Interviewer: The target is a sulfurtransferase TusA family protein from a Planctomycetaceae bacterium.

Target sequence: MNGRDGVDVDLIPHHDAWDAGDLACGPMLLALKGRLERLALGQVFQLVTRDEGAPVDVPAWCRLTGHRLLRAAHPYYHLERRKD

Starting antibody Fv, numbered sequentially along the heavy (H:) and light (L:) chains, with target residues left unprefixed: VH: EVQLVESGAEVKKPGASVKVSCKASGYTSTNQVIHWVRQAPGQRLEWMGWIKQKSGKIKYSQKFQDRVTITRDTSASTAYMELSSLRSEDTAIYYCARTDTRSTSGGRSSPIPILDYWGQGTLVTVSS VL: QSALTQPASVSGSPGQSITISCTGTSSDSYYVNFVSWFQQHPGKAPKLMLYDVSRRPSGVSSRFSGSKSGNTASLTISGLQAEDEADYYCSSFTLSGKMVFGGGTKLTVL

Here is the predicted structure of the unmutated complex.
């Protein structure tokens, strides 16, 4: 859980969270979209994903959708919901 | 109803240490986060650090990290803040405050800094 | 220097509305996530008035409201009353798990 060089993820505040496990990038990002839509603008979502493509795919998805990637430290990602 | 009761006022000499306690009453909860905040006379609030009562995990302000030690005793529902190498500038009221733990859709709690209950404050005076 | 900037003082007359600002001085990560507001009367511990930008805890008057726009959070007090005279602090939470307070605003009711 607590990495030596990383921030303890339990200390990073968020409004909602989801552990997507090993779910492949396509289904995971579709579900993520729906989960972010439940948040208000500016609220923070913690995504946990062990998909090996996530370090590339999650940042790319944030750029595509306009959601802000606040922190990426695989398997943990913190995203701010933004208006498209 | 939750109450936070702090230990009594202290008078210390420069170079000494002080340890302030903060006891929660009204119910026992291991899911609390206890913050320590100080306020020198006429000055702004200064955050010092927090501790998760259940796990004992801590975070310190960079300003205080070399001199402050925050601990807890879960069986006594009590958090402690010890400040060492005291100087006259450390004369202040020291507050404890708790933050509510919010559940998420994944069932995990996060430390949202709402600080809904505060102790009465402990005056620490540092003088020669 | 505080990461959160507040005006040093504001004033208003009974019955009026006033707004106190809290502006982040660095990236959105210091400010946008978790702004709270505290009221402090002389000699008393701070009291939570708003959290999560705009949520009121139980027992806080609906005269107190909050909002944010860009890098600035705002506390608005409507129907100003004499007992509202106090110091007001905003706070936020960084992505490294640290808390910060603004410098405080003294509200005077004239």
């Amino acid at each position: 859980m607590n990495g030596r060089d990383g921030v303890d993820v339990d200390l990073i505040p968020h409004h909602d969270a989801w552990d997507a496990g090993d779910l492949a990038c396509g289904p995971m990002l579709l579900a993520l979209k729906g989960r972010l839509e439940r948040l208000a603008l500016g609220q923070v979502f913690q995504l946990v994903t062990r998909d090996e493509g996530a370090p590339v795919d999650v940042p790319a998805w944030c750029r595509l959708t306009g959601h802000r990637l606040l922190r990426a430290a695989h398997p943990y990602y913190h995203l701010e919901r933004r208006k498209d | 109803e939750v109450q936070l009761v702090e230990s009594g006022a202290e008078v210390k000499k420069p170079g000494a240490s002080v340890k302030v306690s903060c006891k929660a009453s009204g119910y026992t909860s291991t899911n609390q986060v206890i913050h320590w905040v100080r306020q020198a006379p006429g000055q702004r609030l200064e955050w010092m650090g927090w501790i998760k009562q259940k796990s004992g995990k801590i975070k310190y302000s960079q300003k205080f990290q070399d001199r402050v030690t925050i601990t807890r005793d879960t069986s006594a529902s009590t958090a402690y803040m010890e400040l060492s190498s005291l100087r006259s500038e450390d004369t202040a009221i020291y507050y404890c405050a708790r933050t509510d733990t919010r559940s998420t859709s994944g069932g995990r709690s996060s430390p949202i800094p709402i600080l809904d209950y505060w102790g009465q404050g402990t005056l620490v005076t540092v003088s020669s | 220097q505080s990461a959160l900037t507040q005006p040093a003082s504001v004033s208003g007359s009974p019955g009026q509305s006033i707004t106190i600002s809290c502006t982040g001085t660095s990236s959105d990560s210091y400010y946008v996530n978790f702004v709270s507001w505290f009221q402090q009367h002389p000699g008393k511990a701070p009291k939570l008035m708003l959290y999560d930008v705009s949520r009121r805890p139980s027992g806080v008057s609906s005269r107190f409201s909050g909002s944010k726009s860009g890098n600035t959070a705002s506390l608005t007090i409507s129907g100003l009353q004499a007992e509202d005279e106090a110091d007001y602090y905003c706070s936020s939470f960084t992505l490294s798990g640290k808390m910060v307070f603004g410098g405080g605003t003294k509200l005077t009711v004239l």

Designer: All structures and binding effects here are computed, not measured.

Interviewer: I only have budget for variants predicted to improve binding. Does L:S29->D + L:V32->H + L:F34->K qualify?

Designer: It doesn't; predicted binding goes down. All three lie in CDR-L1, where only L:F34 has substantial contacts, against P13, H14, H15 and V44. Lysine probably replaces that ring poorly, but the variant has no reliable pose to inspect.

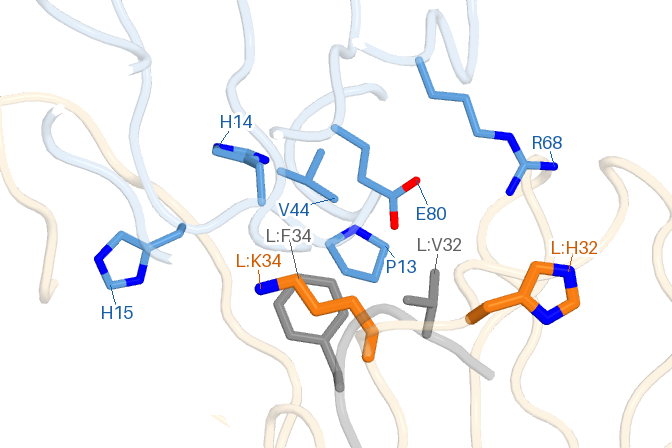
L:F34->K and L:V32->H near P13, H14, H15 and V44, with old side chains gray, new ones orange and target residues blue. The close-ups each come from a single predicted structure, whose polar contacts are dashed; the text follows the consensus of the predictions, so the two can differ.

Interviewer: How would you characterise the impact of H:R102->F + H:T104->F + H:P111->K + L:F93->M on the bound state?

Designer: It is greatly stabilised in the prediction, making this the reference. The pose shifts. In CDR-H3, H:K111 lies against D10 and pairs backbones with H14, a hydrogen bond proline cannot donate. In CDR-L3, L:M93 adds L11 to its P13 contact. Neither new phenylalanine touches the target steadily, and no mutation can be credited alone.

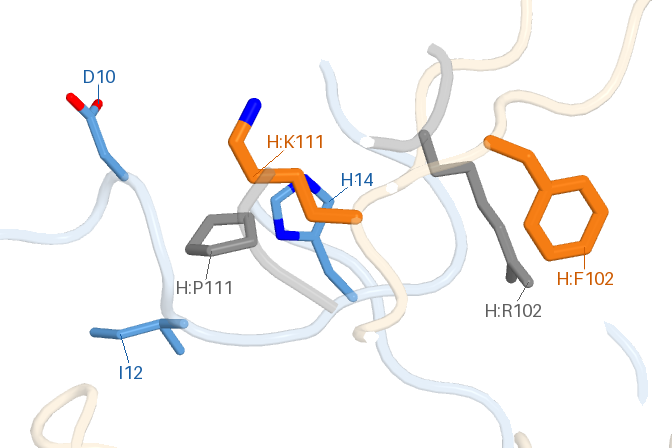
H:P111->K and H:R102->F with D10, I12 and H14, the old binder overlaid on the new pose.

Interviewer: Does H:S110->G + H:K111->E + H:I112->G + L:S29->G push affinity up or down?

Designer: Sharply down, by prediction, with no dependable pose. Glutamate would put negative charge beside D10, and two glycines may loosen CDR-H3 along H14 and H15. L:S29 also gives up the hydroxyl available for its hydrogen bond to R68.

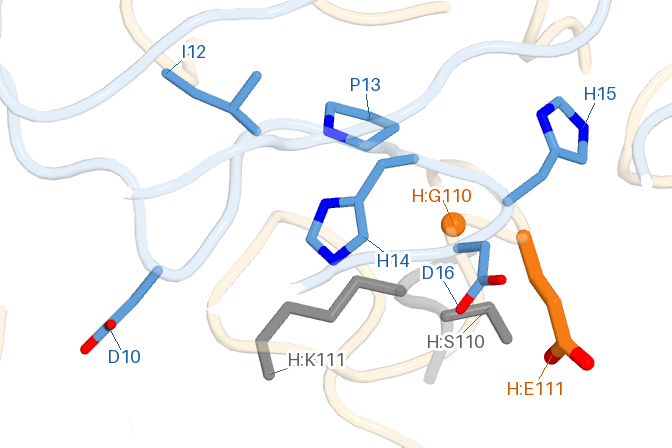
H:K111->E and H:S110->G overlaid on the earlier pose, near D10, H14 and H15.

Interviewer: Is H:F104->A + L:Y30->R + L:N33->D + L:F34->L predicted to be the better binder?

Designer: No, much worse, and its placement is uncertain. It removes the CDR-L1 rings resting on L70 and the P13 to H15 stretch, which leucine and arginine may cover poorly.

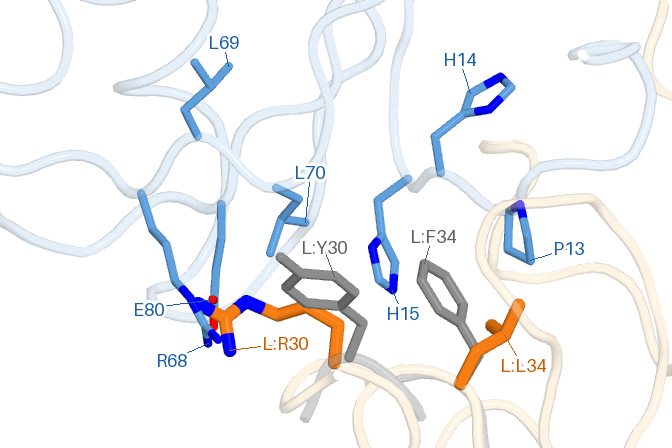
L:F34->L and L:Y30->R overlaid on the earlier pose, near P13, H14, H15 and L70.

Interviewer: Would H:S110->P + L:Y30->F + L:F34->Y bind any differently from the reference?

Designer: Yes, far more weakly in the model, with no trustworthy pose. The light-chain changes only remove one hydroxyl and add another, but L:F34's site may be tight. Proline could also distort CDR-H3 where H:S110 meets H15.

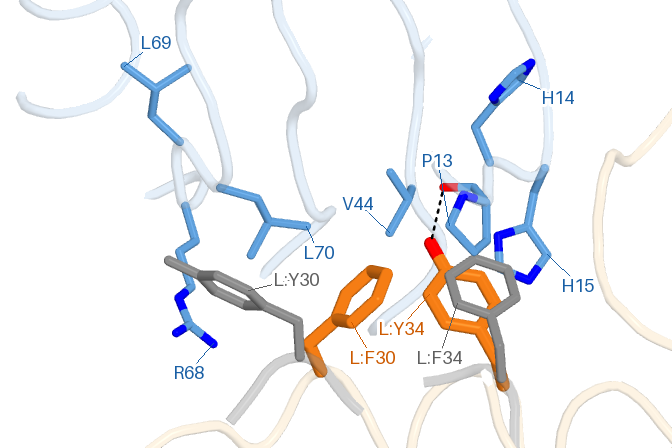
L:F34->Y and L:Y30->F near P13, H15, V44 and L70.

Interviewer: Should H:S109->K + L:M93->F + L:G97->T bind worse than the reference?

Designer: No, it is predicted to bind better and becomes the reference. H:K109 keeps serine's backbone bonds to D16 and A17. The restored L:F93 touches P13 but not L11, while L:T97 rests on L11 and I12, which glycine only grazed. Salt bridges form from H:K52 to D8 and H:K111 to D10. Fuller packing and charge pairing may both help.

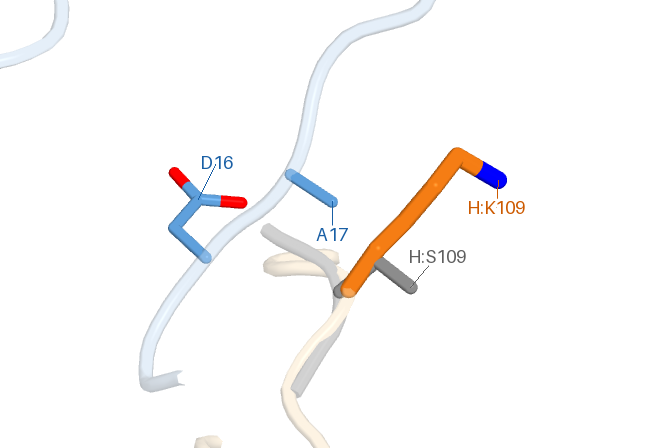
H:S109->K beside D16 and A17.

Interviewer: Does H:S110->L + L:N33->Y + L:F34->Y earn a place in my budget?

Designer: It doesn't; predicted binding falls steeply. Yet L:Y33 adds hydrogen bonds to R68 and E80, L:Y34 bonds to the P13 backbone, and H:L110 still meets H15. The losses are L:F34's H14 contact and H:K109's backbone bond to A17, so the larger residues may disturb CDR-H3's seating.

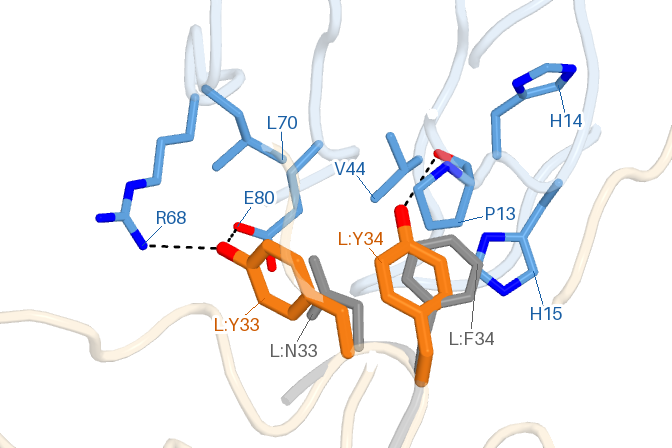
L:N33->Y and L:F34->Y among P13, H15, V44, R68 and E80.

Interviewer: What does H:K111->Q + H:I112->T + L:L95->P do to the bound state?

Designer: The prediction is marked destabilisation. Glutamine keeps the bonds to the D10 and H14 backbones but cannot form the salt bridge. H:T112 loses isoleucine's contact with H15, and L:P95 loses leucine's with L70. Lost charge pairing and hydrophobic cover could both matter.

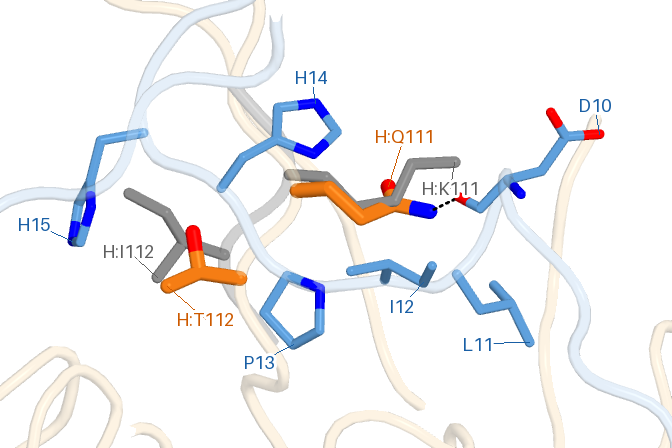
H:K111->Q and H:I112->T along D10 to H15.

Interviewer: Which way does H:R108->Y + H:I112->N + L:F93->I move affinity?

Designer: Far down, as modelled. H:R108 lies against D16 and bonds to the R38 backbone, whereas tyrosine makes no lasting contact. H:N112 leaves H15, and the H:K111 salt bridge disappears. L:I93 still touches P13, so I suspect the CDR-H3 changes.

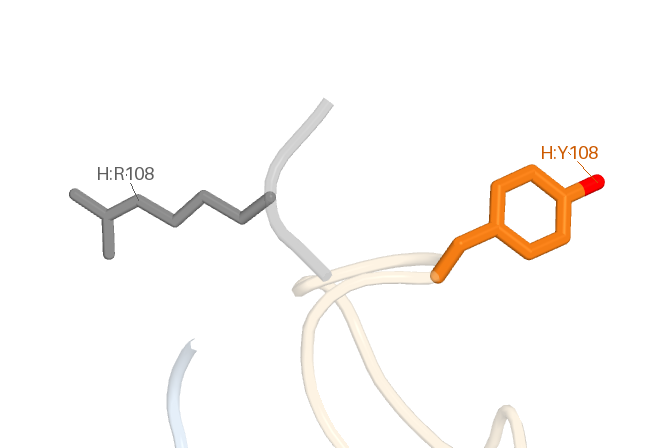
H:R108->Y, with the old binder overlaid on the new pose and no target residue close enough to draw.

Interviewer: Is H:R108->I + H:S110->I + L:T97->I predicted to beat the reference?

Designer: No, it is predicted much worse. The isoleucines keep the contacts with D16, H15, L11 and I12, but the bonds from H:R108 to R38 and H:K109 to A17 go. Nonpolar bulk seems a poor exchange for those hydrogen bonds.

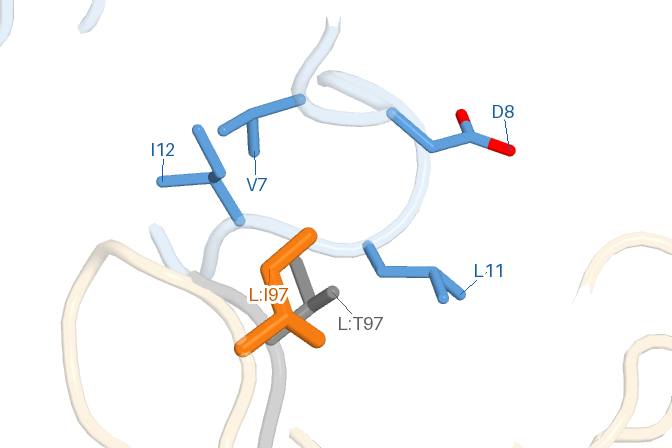
L:T97->I near V7, D8, L11 and I12.

Interviewer: Would H:K109->M + L:F34->L + L:D52->E + L:S96->G change binding?

Designer: Yes, it is expected to be far weaker, and no pose is convincing. L:F34's ring goes, and the CDR-L2 aspartate bonded to H15 lengthens. Every variant replacing L:F34 so far fares poorly, though always alongside other mutations.

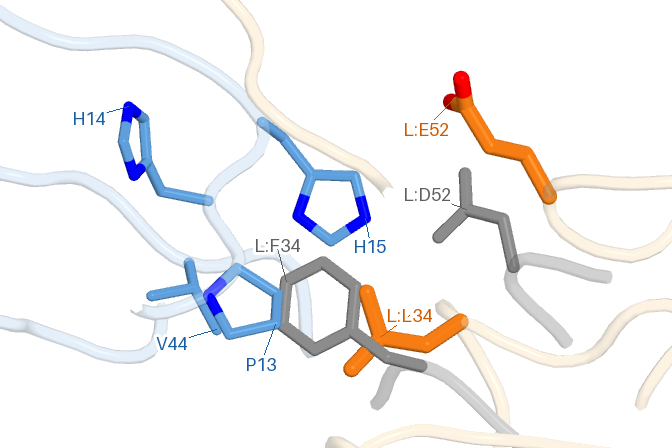
L:F34->L and L:D52->E near P13, H14, H15 and V44.

Interviewer: Should we expect H:K52->H + L:N33->Y + L:D52->E + L:L95->F to bind worse?

Designer: Yes, far worse in the prediction. The pose shifts, L:Y33 and L:F95 touch more of the target, and L:E52 still bonds to H15. But histidine in CDR-H2 loses H:K52's salt bridges to D8 and D10, and H:K111's bridge goes too. Extra packing apparently cannot compensate.

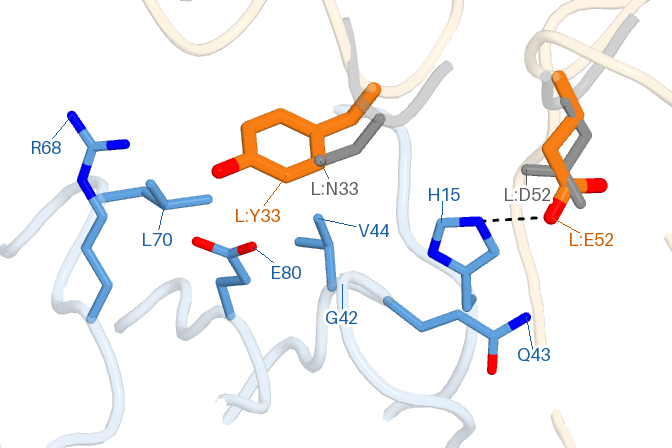
L:N33->Y and L:D52->E near H15, V44, L70 and E80.

Interviewer: Does H:P113->F + L:K98->R + L:M99->H qualify for my budget?

Designer: It qualifies; predicted binding goes up, and it becomes the reference. In CDR-H3, H:F113 covers L11 as well as P13, plausibly burying more hydrophobic surface. The CDR-L3 mutations make no steady contact, though they could act indirectly. L:N33 gains a bond to E80. H:K111's salt bridge is lost, so it appears dispensable.

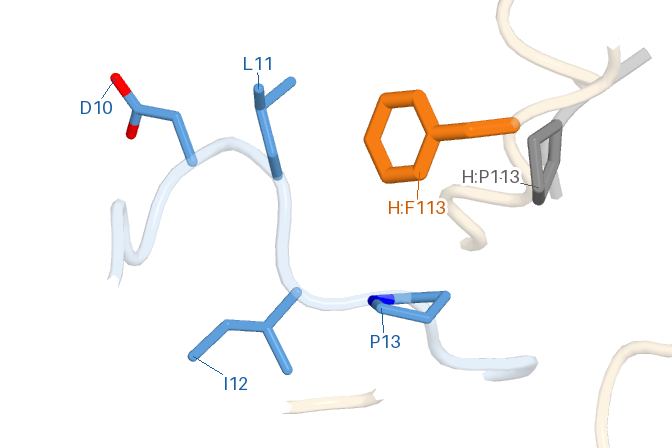
H:P113->F beside D10, L11, I12 and P13.

Interviewer: How does H:V33->F + H:S110->F + L:L95->G + L:S96->N affect the bound state?

Designer: It is strongly destabilised in the model. Glycine abandons L:L95's contacts with P13, L70 and R71 and only brushes I12. The phenylalanines meet just L11 and H15, as their predecessors do, while CDR-H2 loses contacts with G6, D8 and D10, perhaps through crowding.

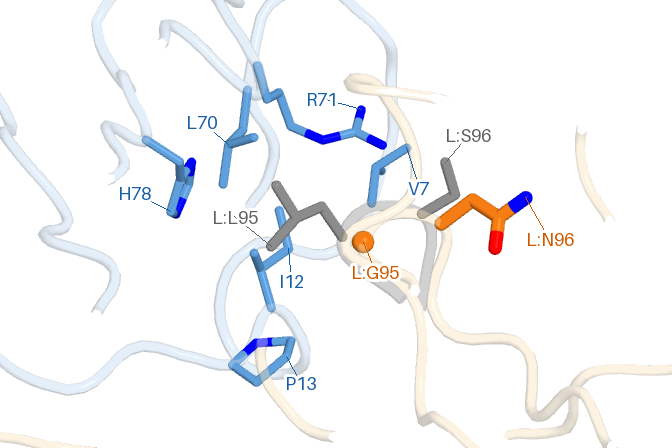
L:L95->G and L:S96->N near I12, P13, L70 and R71.

Interviewer: Does H:T99->L + L:Y31->N + L:R55->K raise or lower affinity?

Designer: Neither, the prediction suggests, so the reference stays. Asparagine loses L:Y31's contacts with R68 and L70, H:L99 only grazes L11, and position L:55 remains out of contact. L:F93 leaves L11 and P13, while H:F113 gains I12. These changes may offset each other.

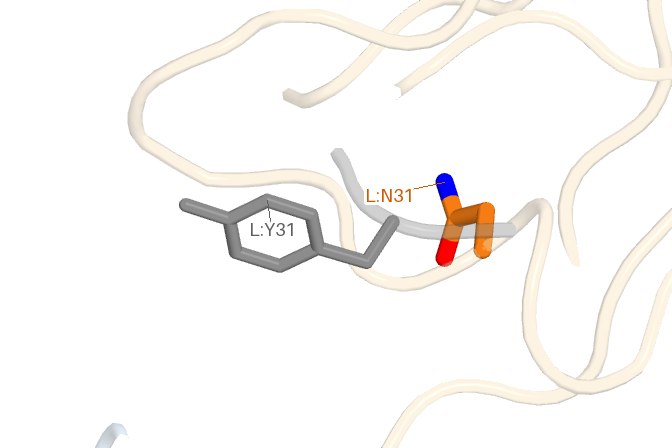
L:Y31->N, with the old binder overlaid on the new pose and no target residue within drawing range.

Interviewer: Is H:K59->D + H:F104->L + H:S110->T predicted to be the better binder?

Designer: No, comparable, and it isn't carried forward. Aspartate loses H:K59's bond to the G6 backbone. H:L104 still meets H15, and H:T110, small and polar like serine, adds a bond to H15's backbone. H:K109 trades its A17 bond for one to H14, so gains and losses may balance.

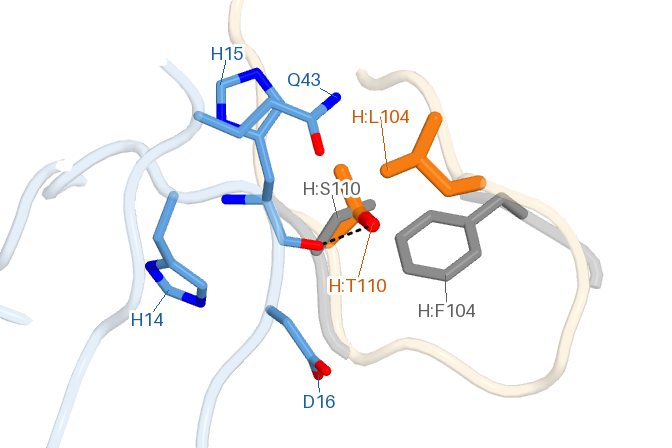
H:S110->T and H:F104->L near H14, H15 and D16.

Interviewer: Which design is best overall?

Designer: The reference carrying H:R102->F + H:T104->F + H:S109->K + H:P111->K + H:P113->F + L:G97->T + L:K98->R + L:M99->H. It is predicted to bind far better than the start, with a confidently modelled interface.

Final sequence: VH: EVQLVESGAEVKKPGASVKVSCKASGYTSTNQVIHWVRQAPGQRLEWMGWIKQKSGKIKYSQKFQDRVTITRDTSASTAYMELSSLRSEDTAIYYCARTDTFSFSGGRKSKIFILDYWGQGTLVTVSS VL: QSALTQPASVSGSPGQSITISCTGTSSDSYYVNFVSWFQQHPGKAPKLMLYDVSRRPSGVSSRFSGSKSGNTASLTISGLQAEDEADYYCSSFTLSTRHVFGGGTKLTVL

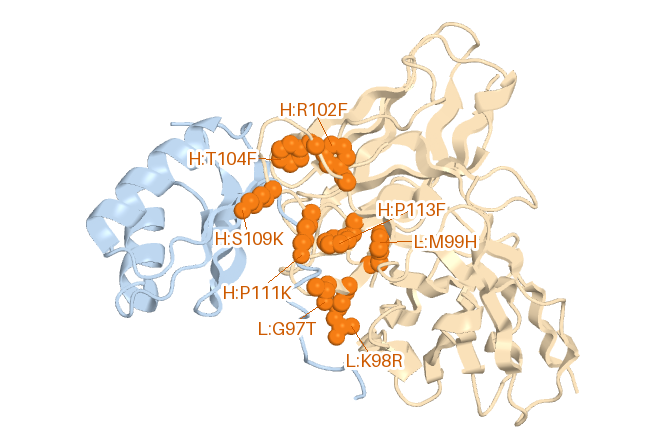
The final complex, with the target pale blue, the binder pale orange and side chains differing from the start as orange spheres.

Interviewer: What does this target want from a binder?

Designer: The predictions favor a grip along D8 to A17, although no variant isolates a single mutation. Acidic D8 and D10 suit positive partners, notably H:K52 and H:K57. L11, I12 and P13 suit close packing from H:W50, H:F113, L:F93, L:L95 and L:T97. CDR-H3 supplies backbone hydrogen bonds through H:K109 and H:K111, with H:R108 reaching R38. Around H15, they favor L:F34's ring, L:D52's hydrogen bond, hydrophobic H:I112 and serine or threonine at H:110.

They disfavor replacing L:F34, putting bulk, glycine or proline at H:110, shrinking L:L95, and removing positive charge near D8 and D10. Extra peripheral contacts, such as those from tyrosine at L:33, do not appear to make up for loosening that central grip.